The target was the ECF subfamily RNA polymerase sigma-24 subunit from Paenibacillaceae.

Target sequence: MDQKMLIIRAQQGDTNSFALAVQQIQDRSFRIAYSYLHDEGASMDAVCDAVEKALINIKKLRDPDKFNTWFTRIVINQCKIHLRKTKSLIYTEDEEMMGFAASPLTDEMLDLHAMLDKQPPLIRMLIQMKYVQGYTLEEIAEMTDMPLGTVKTKIYNTIKLFKQQMVPEIKEAGC

Starting minibinder sequence: MSLEEMLDGLSPEEQDLFYIFYYSFNLQNGGKLTPEQIEEFKEQFRRFIAWRRRYLRRRSDDDDDDQ

Predicted structure:
Amino acid sequence: MDQKMLIIRAQQGDTNSFALAVQQIQDRSFRIAYSYLHDEGASMDAVCDAVEKALINIKKLRDPDKFNTWFTRIVINQCKIHLRKTKSLIYTEDEEMMGFAASPLTDEMLDLHAMLDKQPPLIRMLIQMKYVQGYTLEEIAEMTDMPLGTVKTKIYNTIKLFKQQMVPEIKEAGC
Amino acid sequence: MSLEEMLDGLSPEEQDLFYIFYYSFNLQNGGKLTPEQIEEFKEQFRRFIAWRRRYLRRRSDDDDDDQ
């Protein structure tokens, strides 16, 4: 089904068409949320809350072709809200998440997330979007509601810092 | 394969990922890596890059295969 037609039908009240449109992007949305939150439960909650917000506001989307960007902005906003909530949690016992019968994260994606765990949530998300999801810097800027120059600076200054610290160690290691 | 040889064989985006992985691996292991830890890093990074190359190829094929 053409996504544009699904969105137009969703705007007319067809909730099945809305669900199909969300289904096409929900795995990518979860990966973005996880990169920011590093918590499977919080990430699921952020995406679910974003779906609810999107359903309520789908008629306000002026260009159906912008659904993916528009929805992703809502997901990111929910991530910011959930990050504040997660900071207040001492711990939670997470049972297996039923909304994703198979985890949308591969072992290799989890390796990248683990490597970025010490980085700020925004940096983790920008790197995931650029290097794993394959978004252009322009797309990232639009989805995050950030100036393009700011996106470039945050990504490339992080890489530059890592490179400056590691190049001498790579040469010295000799392995 | 040495770290330098591995790095030289990567595309520009893969080199960025190499520095992200290597810096983070160093940080997690308290700094200067032993030769054993360097081999562990190489295996982990090779696995990730191989997966990413397949993942990006699949996305490209999906875009080309339809309409």

Every structure and binding outcome we will discuss was computed, and none was measured.

## Candidate 1

We began with four binder substitutions: aspartate 16 to glutamate, tyrosine 23 to phenylalanine, lysine 32 to phenylalanine and proline 35 to valine. Asp16 hydrogen-bonded to target Tyr131, Tyr23 lay against target Phe162, Gln165 and Met166, and the other two hardly reached the target.

Put simply, this set was predicted to make the binder stick far less tightly. The new residues kept the old contacts, although binder Ser24 lost a hydrogen bond and Leu27 left target Lys118. Those small shifts did not identify a culprit, and the starting sequence remained the working design.

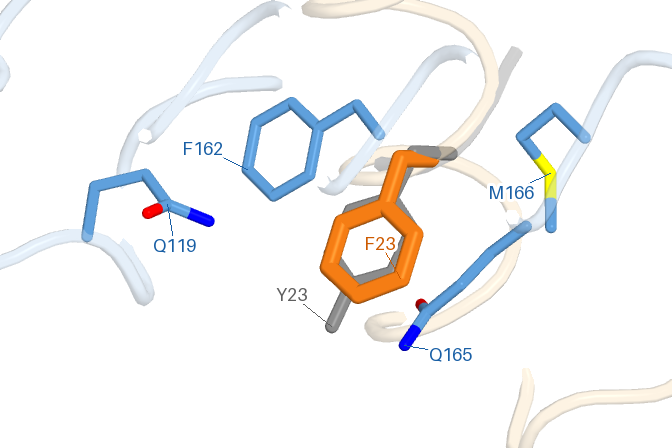
Tyrosine 23 to phenylalanine, with the old side chain gray, the new one orange, and target Phe162, Gln165 and Met166 blue. The close-ups each come from a single predicted structure, whose polar contacts are dashed; the text goes by what most predictions agree on, which may be fewer bonds.

## Candidate 2

Next came serine 2 to threonine and tyrosine 22 to leucine. Ser2 grazed target Cys175, while Tyr22, on the second helix, rested on target Met166 and Ile170.

In this variant, the modelled interaction was strengthened, and it became the working design. Thr2 made no lasting contact, and Leu22 kept both partners. Binder Glu4 and Tyr55 also reached target Ile170 and Met109, respectively. Leucine may have fitted the greasy patch more neatly, though the two substitutions were not separated.

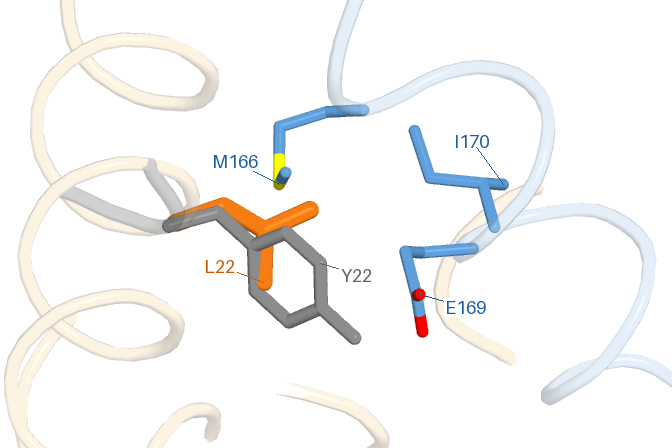
Tyrosine 22 to leucine, beside target Met166, Glu169 and Ile170.

## Candidate 3

Isoleucine 20 to valine shortened a side chain nestled among target Ile127, Ile159 and Phe162.

With this substitution, affinity was expected to stay about where it was, and Ile20 was retained. Val20 touched target Leu116 and Phe162, so one hydrophobic contact may have compensated for others.

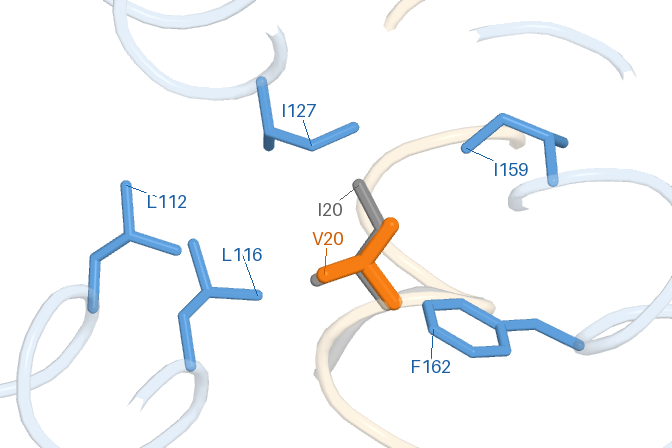
Isoleucine 20 to valine, among target Leu116, Ile127, Ile159 and Phe162.

## Candidate 4

Tyrosine 23 to asparagine replaced the ring lying across target Phe162, Gln165 and Met166.

Should the binder carry it, the prediction ran, affinity would fall steeply. Asn23 still touched Phe162 and Met166 and even hydrogen-bonded to Gln165, while binder Tyr55 left target Met109. A small amide, even with a new bond, apparently could not replace tyrosine's broad side chain.

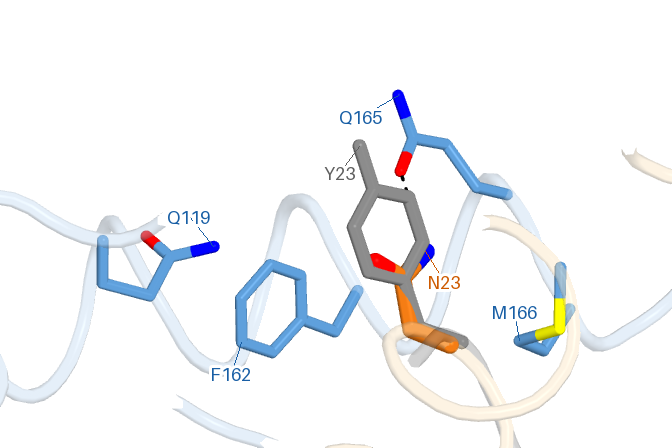
Tyrosine 23 to asparagine, near target Phe162, Gln165 and Met166.

## Candidate 5

Here we had aspartate 16 to tyrosine, isoleucine 38 to tryptophan, tryptophan 51 to histidine and arginine 52 to isoleucine. Asp16 held target Tyr131 by a hydrogen bond and Lys163 by a salt bridge. On the third helix, Ile38 touched target Ala173, Trp51 covered target Glu108, Met109 and Val132, and Arg52 bonded to the Tyr131 backbone.

In short, the binder was predicted to hold on far more weakly. No reliable bound arrangement emerged, so we could only suspect that too many anchors had gone at once.

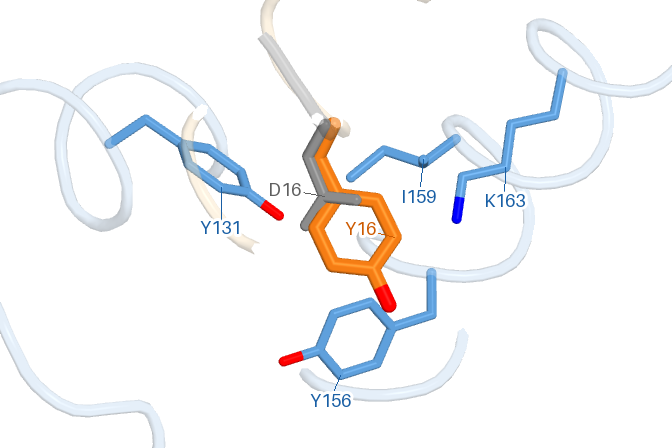
Aspartate 16 to tyrosine, overlaid on the earlier pose near target Tyr131, Ile159 and Lys163.

## Candidate 6

This candidate combined leucine 22 to phenylalanine, serine 24 to tyrosine, asparagine 26 to threonine and arginine 59 to leucine. Leu22 and Asn26 shared target Met166, while Ser24 and Arg59 bonded to the target backbone at Met115 and Gln133, respectively.

In this variant, the computed interaction was weakened. Phe22 added target Glu169, Tyr24 bonded to target Gln119, and Leu59 leaned on target Arg28. However, Thr26 scarcely reached Met166, and binder Leu3 and Glu4 left target Ile170. Perhaps the larger rings displaced the first helix.

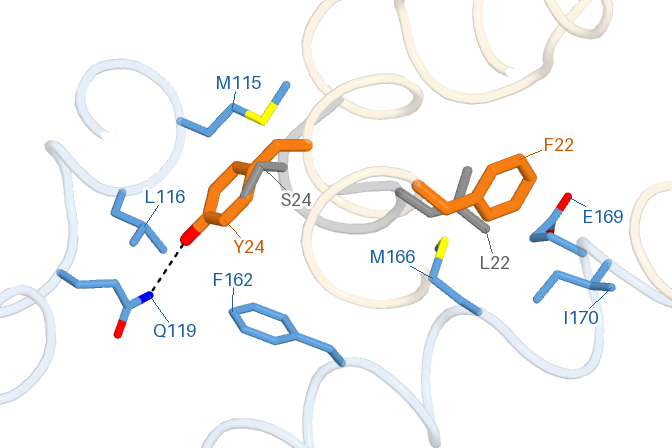
Serine 24 to tyrosine and leucine 22 to phenylalanine, with target Met115, Gln119, Met166 and Ile170.

## Candidate 7

Then came tyrosine 19 to phenylalanine, glutamine 28 to asparagine, arginine 47 to phenylalanine and arginine 52 to isoleucine. Tyr19 lay along target Lys163, Met166 and Ile170, Arg52 bonded to target Tyr131's backbone, and the others made only glancing contacts.

Given these changes, affinity was expected to decrease. Phe19 kept its partners and Asn28 bonded to target Met115's backbone, but Phe47 found no stable contact and Ile52 merely touched target Val132. Losing the Arg52 bond, or positive charge near target Glu108 and Asp111, may have mattered.

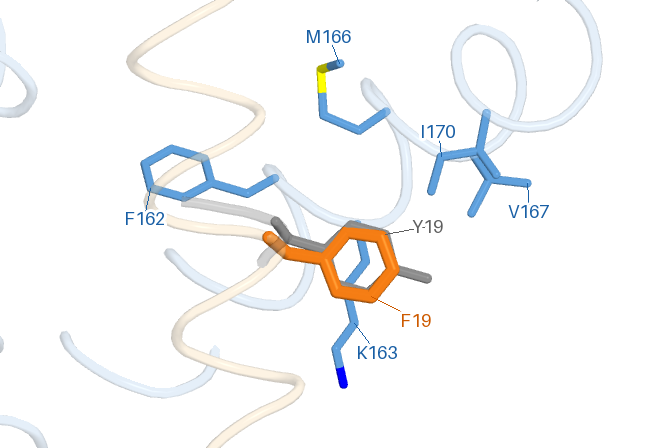
Tyrosine 19 to phenylalanine, along target Lys163, Met166, Val167 and Ile170.

## Candidate 8

The substitutions were aspartate 16 to methionine, leucine 17 to phenylalanine, serine 24 to asparagine and leucine 33 to phenylalanine. Asp16 and Leu17 met target Tyr131, Ser24 held target Met115, and Leu33 brushed target Glu169.

Were the binder to carry these, its predicted affinity would drop sharply. Asn24 made new hydrogen bonds around target Gln119, but Met16 lost the bond to Tyr131 and the salt bridge to target Lys163. Binder Glu13 also lost its bridge to target Lys130. Those polar losses plausibly outweighed the gains.

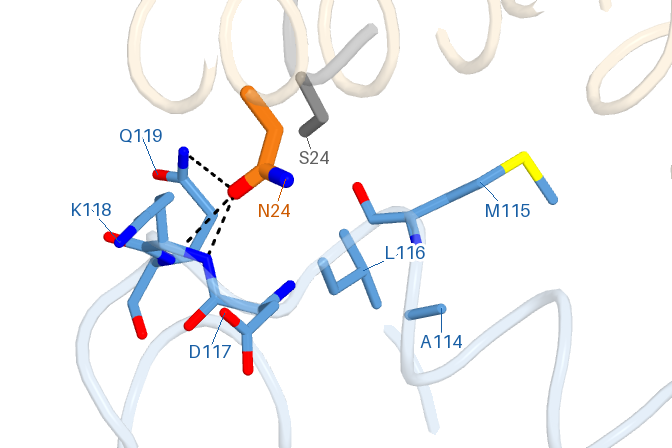
Serine 24 to asparagine, near target Met115, Leu116, Lys118 and Gln119.

## Candidate 9

Isoleucine 20 to methionine arrived with lysine 32 to asparagine. Ile20 sat among target Ile127, Ile159 and Phe162, while Lys32, in a loop, skimmed target Glu169.

Put simply, the pair made the modelled binder stick less tightly. Asn32 remained peripheral, and Met20 additionally reached target Met115 and Tyr131. Despite those extra contacts, the site may have preferred a compact, branched side chain to a long, flexible one.

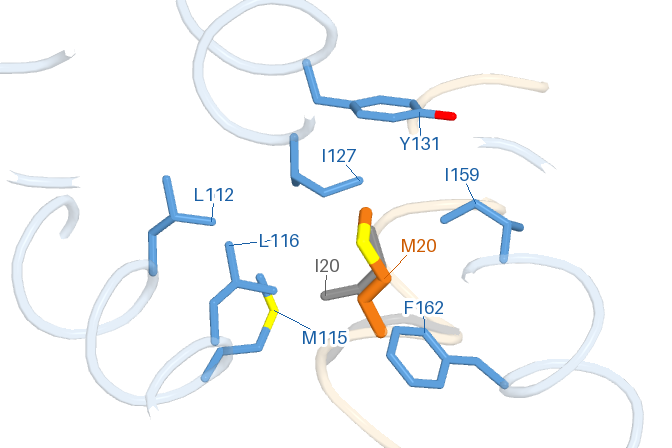
Isoleucine 20 to methionine, among target Met115, Ile127, Tyr131, Ile159 and Phe162.

## Candidate 10

Serine 24 to asparagine now appeared alone. Ser24 touched target Met115 and hydrogen-bonded to its backbone.

In the Asn24 variant, the predicted interaction was strengthened, giving us a new working design. Asn24 stayed against Met115 and bonded to target Gln119, while binder Gln28 took up a bond to the Met115 backbone. The longer polar side chain probably extended this network, a benefit that its companions may have masked in candidate 8.

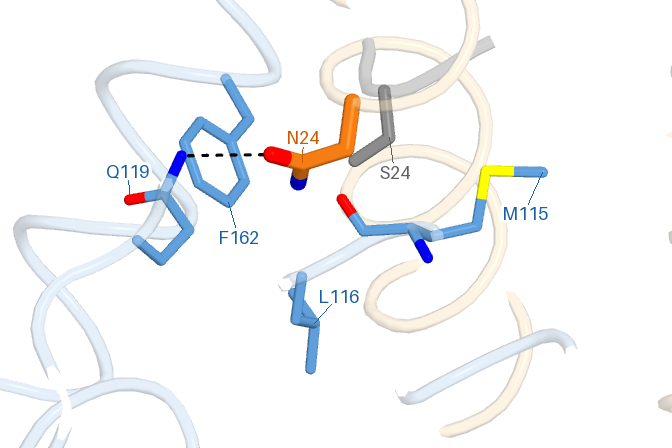
Serine 24 to asparagine, beside target Met115, Leu116 and Gln119.

## Candidate 11

We turned to glutamate 4 to glutamine and isoleucine 38 to threonine. The original residues touched target Ile170 and Ala173, respectively.

With both in place, affinity was expected to stay roughly put, and neither was carried forward. Gln4 kept its partner, whereas Thr38 let go. Neither the charge at position 4 nor the contact at 38 seemed essential.

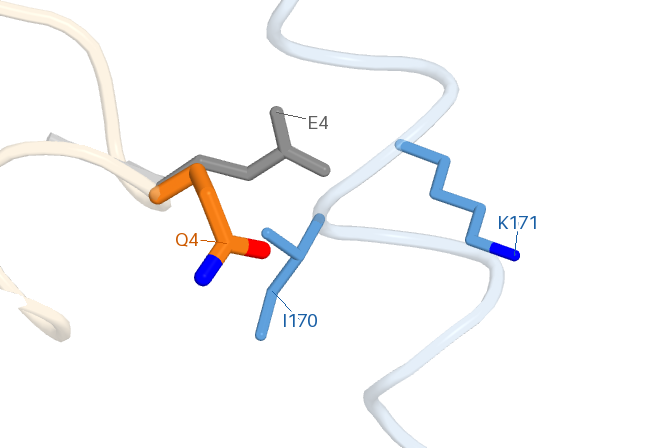
Glutamate 4 to glutamine, near target Ile170 and Lys171.

## Candidate 12

Leucine 27 to valine was paired with tryptophan 51 to glutamate. Leu27 rested on target Lys118, and Trp51 spanned target Glu108, Met109 and Val132.

Should the binder carry both, its computed affinity would fall. Val27 lost its contact, Glu51 no longer reached Val132, and binder Gln28 and Tyr55 lost hydrogen bonds. Reduced coverage was a likely cause, perhaps compounded by placing an acid beside Glu108.

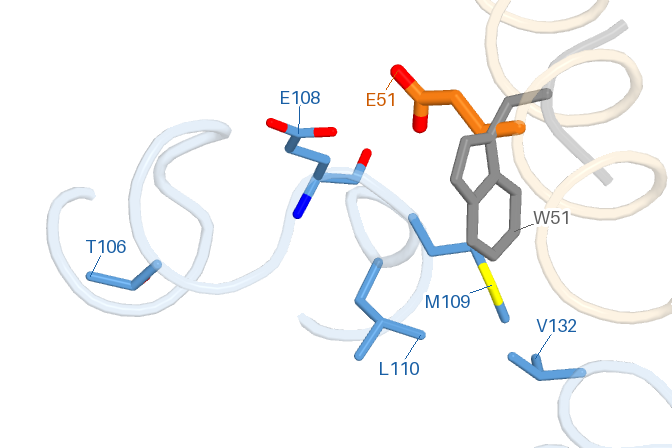
Tryptophan 51 to glutamate, with target Glu108, Met109 and Val132.

## Candidate 13

Glutamate 4 to phenylalanine and phenylalanine 18 to leucine changed two residues that touched target Ile170.

In plain terms, the binder was predicted to stick less tightly. Phe4 kept the contact, Leu18 only brushed Ile170, and binder Tyr55 lost target Arg31, Met109 and Val132. Such distant losses suggested a shift in how the binder sat.

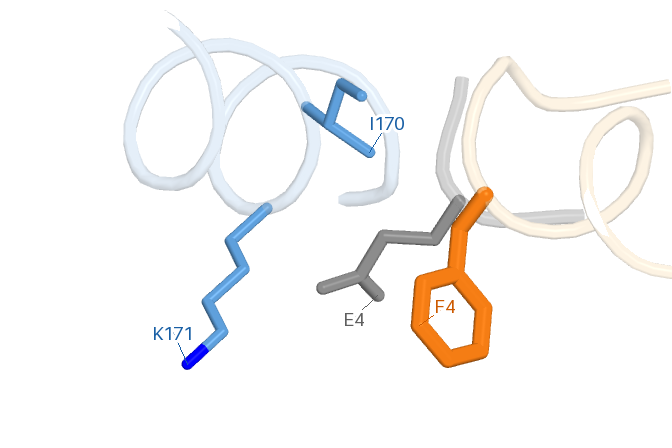
Glutamate 4 to phenylalanine, beside target Ile170 and Lys171.

## Candidate 14

Next were glutamine 28 to serine and arginine 52 to tyrosine. Both originals bonded to the target backbone, Gln28 at Ala114 and Met115, and Arg52 at Tyr131.

In this variant, the modelled interaction was essentially preserved, and the working design stood. Ser28 lost contact, but Tyr52 kept the backbone bond and also lay against Tyr131. New bonds from binder Tyr55 and Arg59 to target Val132's backbone may have offset the losses.

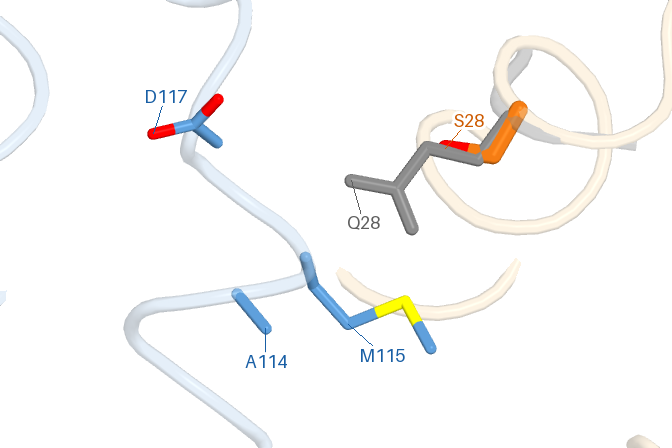
Glutamine 28 to serine, near target Ala114, Met115 and Asp117.

## Candidate 15

This set comprised glutamate 13 to glutamine, leucine 22 to proline, phenylalanine 48 to leucine and leucine 56 to alanine. Glu13 formed a salt bridge with target Lys130, Leu22 met target Met166 and Ile170, Phe48 covered target Glu108 and Leu112, and Leu56 grazed target Val132.

With all four, affinity was expected to decrease greatly. The binder could not be placed with confidence. Proline may have disrupted the second helix, though the lost charge and ring were suspects too.

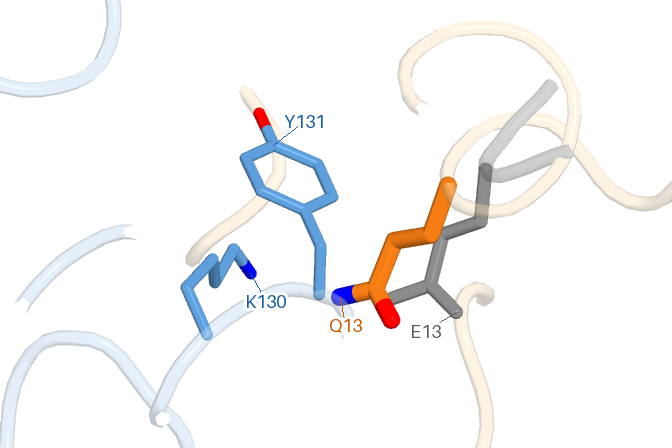
Glutamate 13 to glutamine, beside target Lys130 and Tyr131.

## Candidate 16

Here we had glutamate 4 to glutamine, leucine 17 to valine, phenylalanine 21 to methionine and arginine 59 to leucine. Glu4 touched target Ile170, Leu17 target Tyr131, and Phe21 target Leu112 and Met115. Arg59 bonded to target Gln133's backbone and sat near target Arg28.

Were the binder to carry these, its predicted affinity would rise, so this became the working design. Gln4 and Val17 kept their partners, Met21 retained Met115, and Leu59 settled against Arg28 and Gln133. Relieving repulsion between the arginines was a plausible explanation, but Leu59 was never tested alone and had not rescued candidate 6.

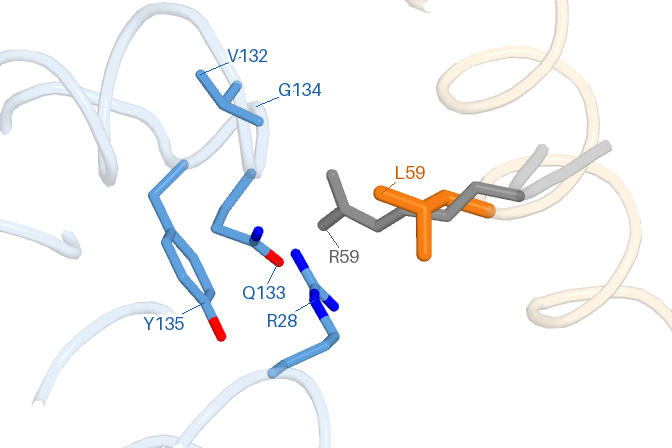
Arginine 59 to leucine, with target Arg28, Val132 and Gln133.

## Candidate 17

Then came tyrosine 19 to tryptophan, tyrosine 23 to isoleucine, isoleucine 38 to valine and tryptophan 51 to leucine. The tyrosines lined the target helix around Met166, Ile38 skimmed target Ala173, and Trp51 covered target Glu108, Met109 and Val132.

Put simply, the set made the modelled binder stick far less tightly. Trp19 and Ile23 kept their partners and Val38 reached target Cys175, but Leu51 disengaged and binder Arg47 lost a salt bridge to target Asp111. Removing the rings at 23 and 51 probably contributed.

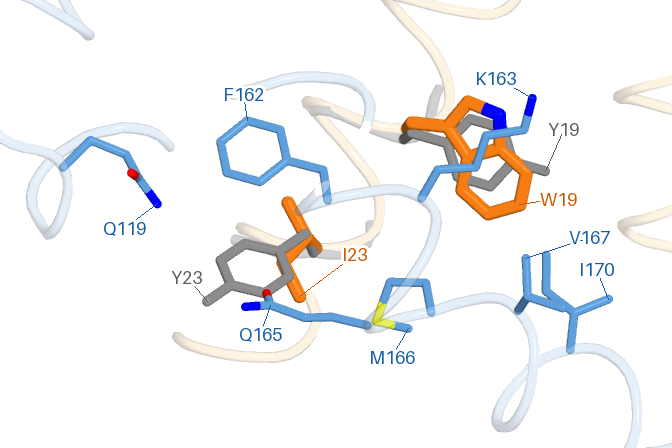
Tyrosine 19 to tryptophan and tyrosine 23 to isoleucine, along target Phe162, Lys163, Met166 and Ile170.

## Candidate 18

This candidate combined asparagine 24 to glutamate, asparagine 26 to isoleucine, glutamine 44 to leucine and phenylalanine 48 to aspartate. Asn24 bonded to target Gln119, Asn26 touched target Met166, Gln44 met target Met115, and Phe48 covered target Glu108 and Leu112.

In this variant, the predicted interaction was greatly weakened, leaving no trustworthy complex to inspect. One possibility was that Asp48 both uncovered Leu112 and repelled Glu108.

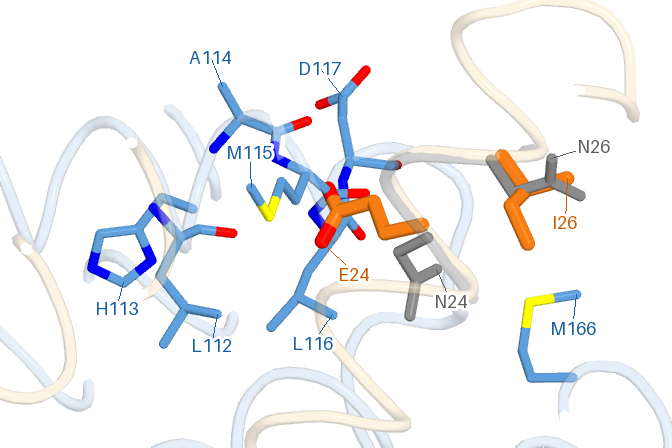
Asparagine 24 to glutamate and asparagine 26 to isoleucine, overlaid on the earlier pose near target Met115, Leu116 and Met166.

## What the predictions favored

Candidate 16 was the best overall, with far stronger predicted binding than the start. It carried Thr2, Gln4, Val17, Met21, Leu22, Asn24 and Leu59.

Final sequence: MTLQEMLDGLSPEEQDVFYIMLYNFNLQNGGKLTPEQIEEFKEQFRRFIAWRRRYLRRLSDDDDDDQ

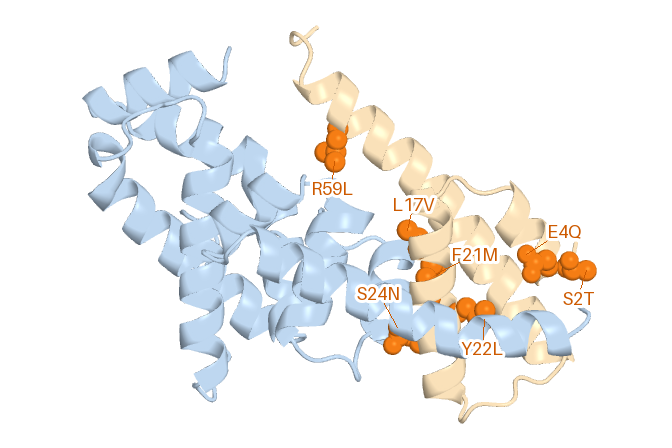
The final complex, with the target pale blue, the binder pale orange and the side chains changed from the start as orange spheres.

So what did this target want? On the binder's second helix, the predictions favored tyrosine at 23 against target Phe162 and Met166, and asparagine at 24 to reach target Gln119. Either isoleucine or valine served at 20. These were our firmest lessons, because each came from a single substitution.

The rest we inferred from combinations and contacts. The favored designs kept acids at binder positions 13 and 16, opposite target Lys130 and Lys163, and laid binder Tyr19 and Leu22 over target Met166 and Ile170. On the third helix, they kept large aromatics at 48 and 51 over the target's Glu108, Met109 and Leu112, with a hydrogen-bond donor at 52. The best also placed an uncharged side chain at 59, beside target Arg28.

The predictions argued against shrinking those aromatics, putting acids next to target Glu108, removing the salt bridges or introducing proline into the second helix. Extra contacts elsewhere generally did not make up for losing those anchors.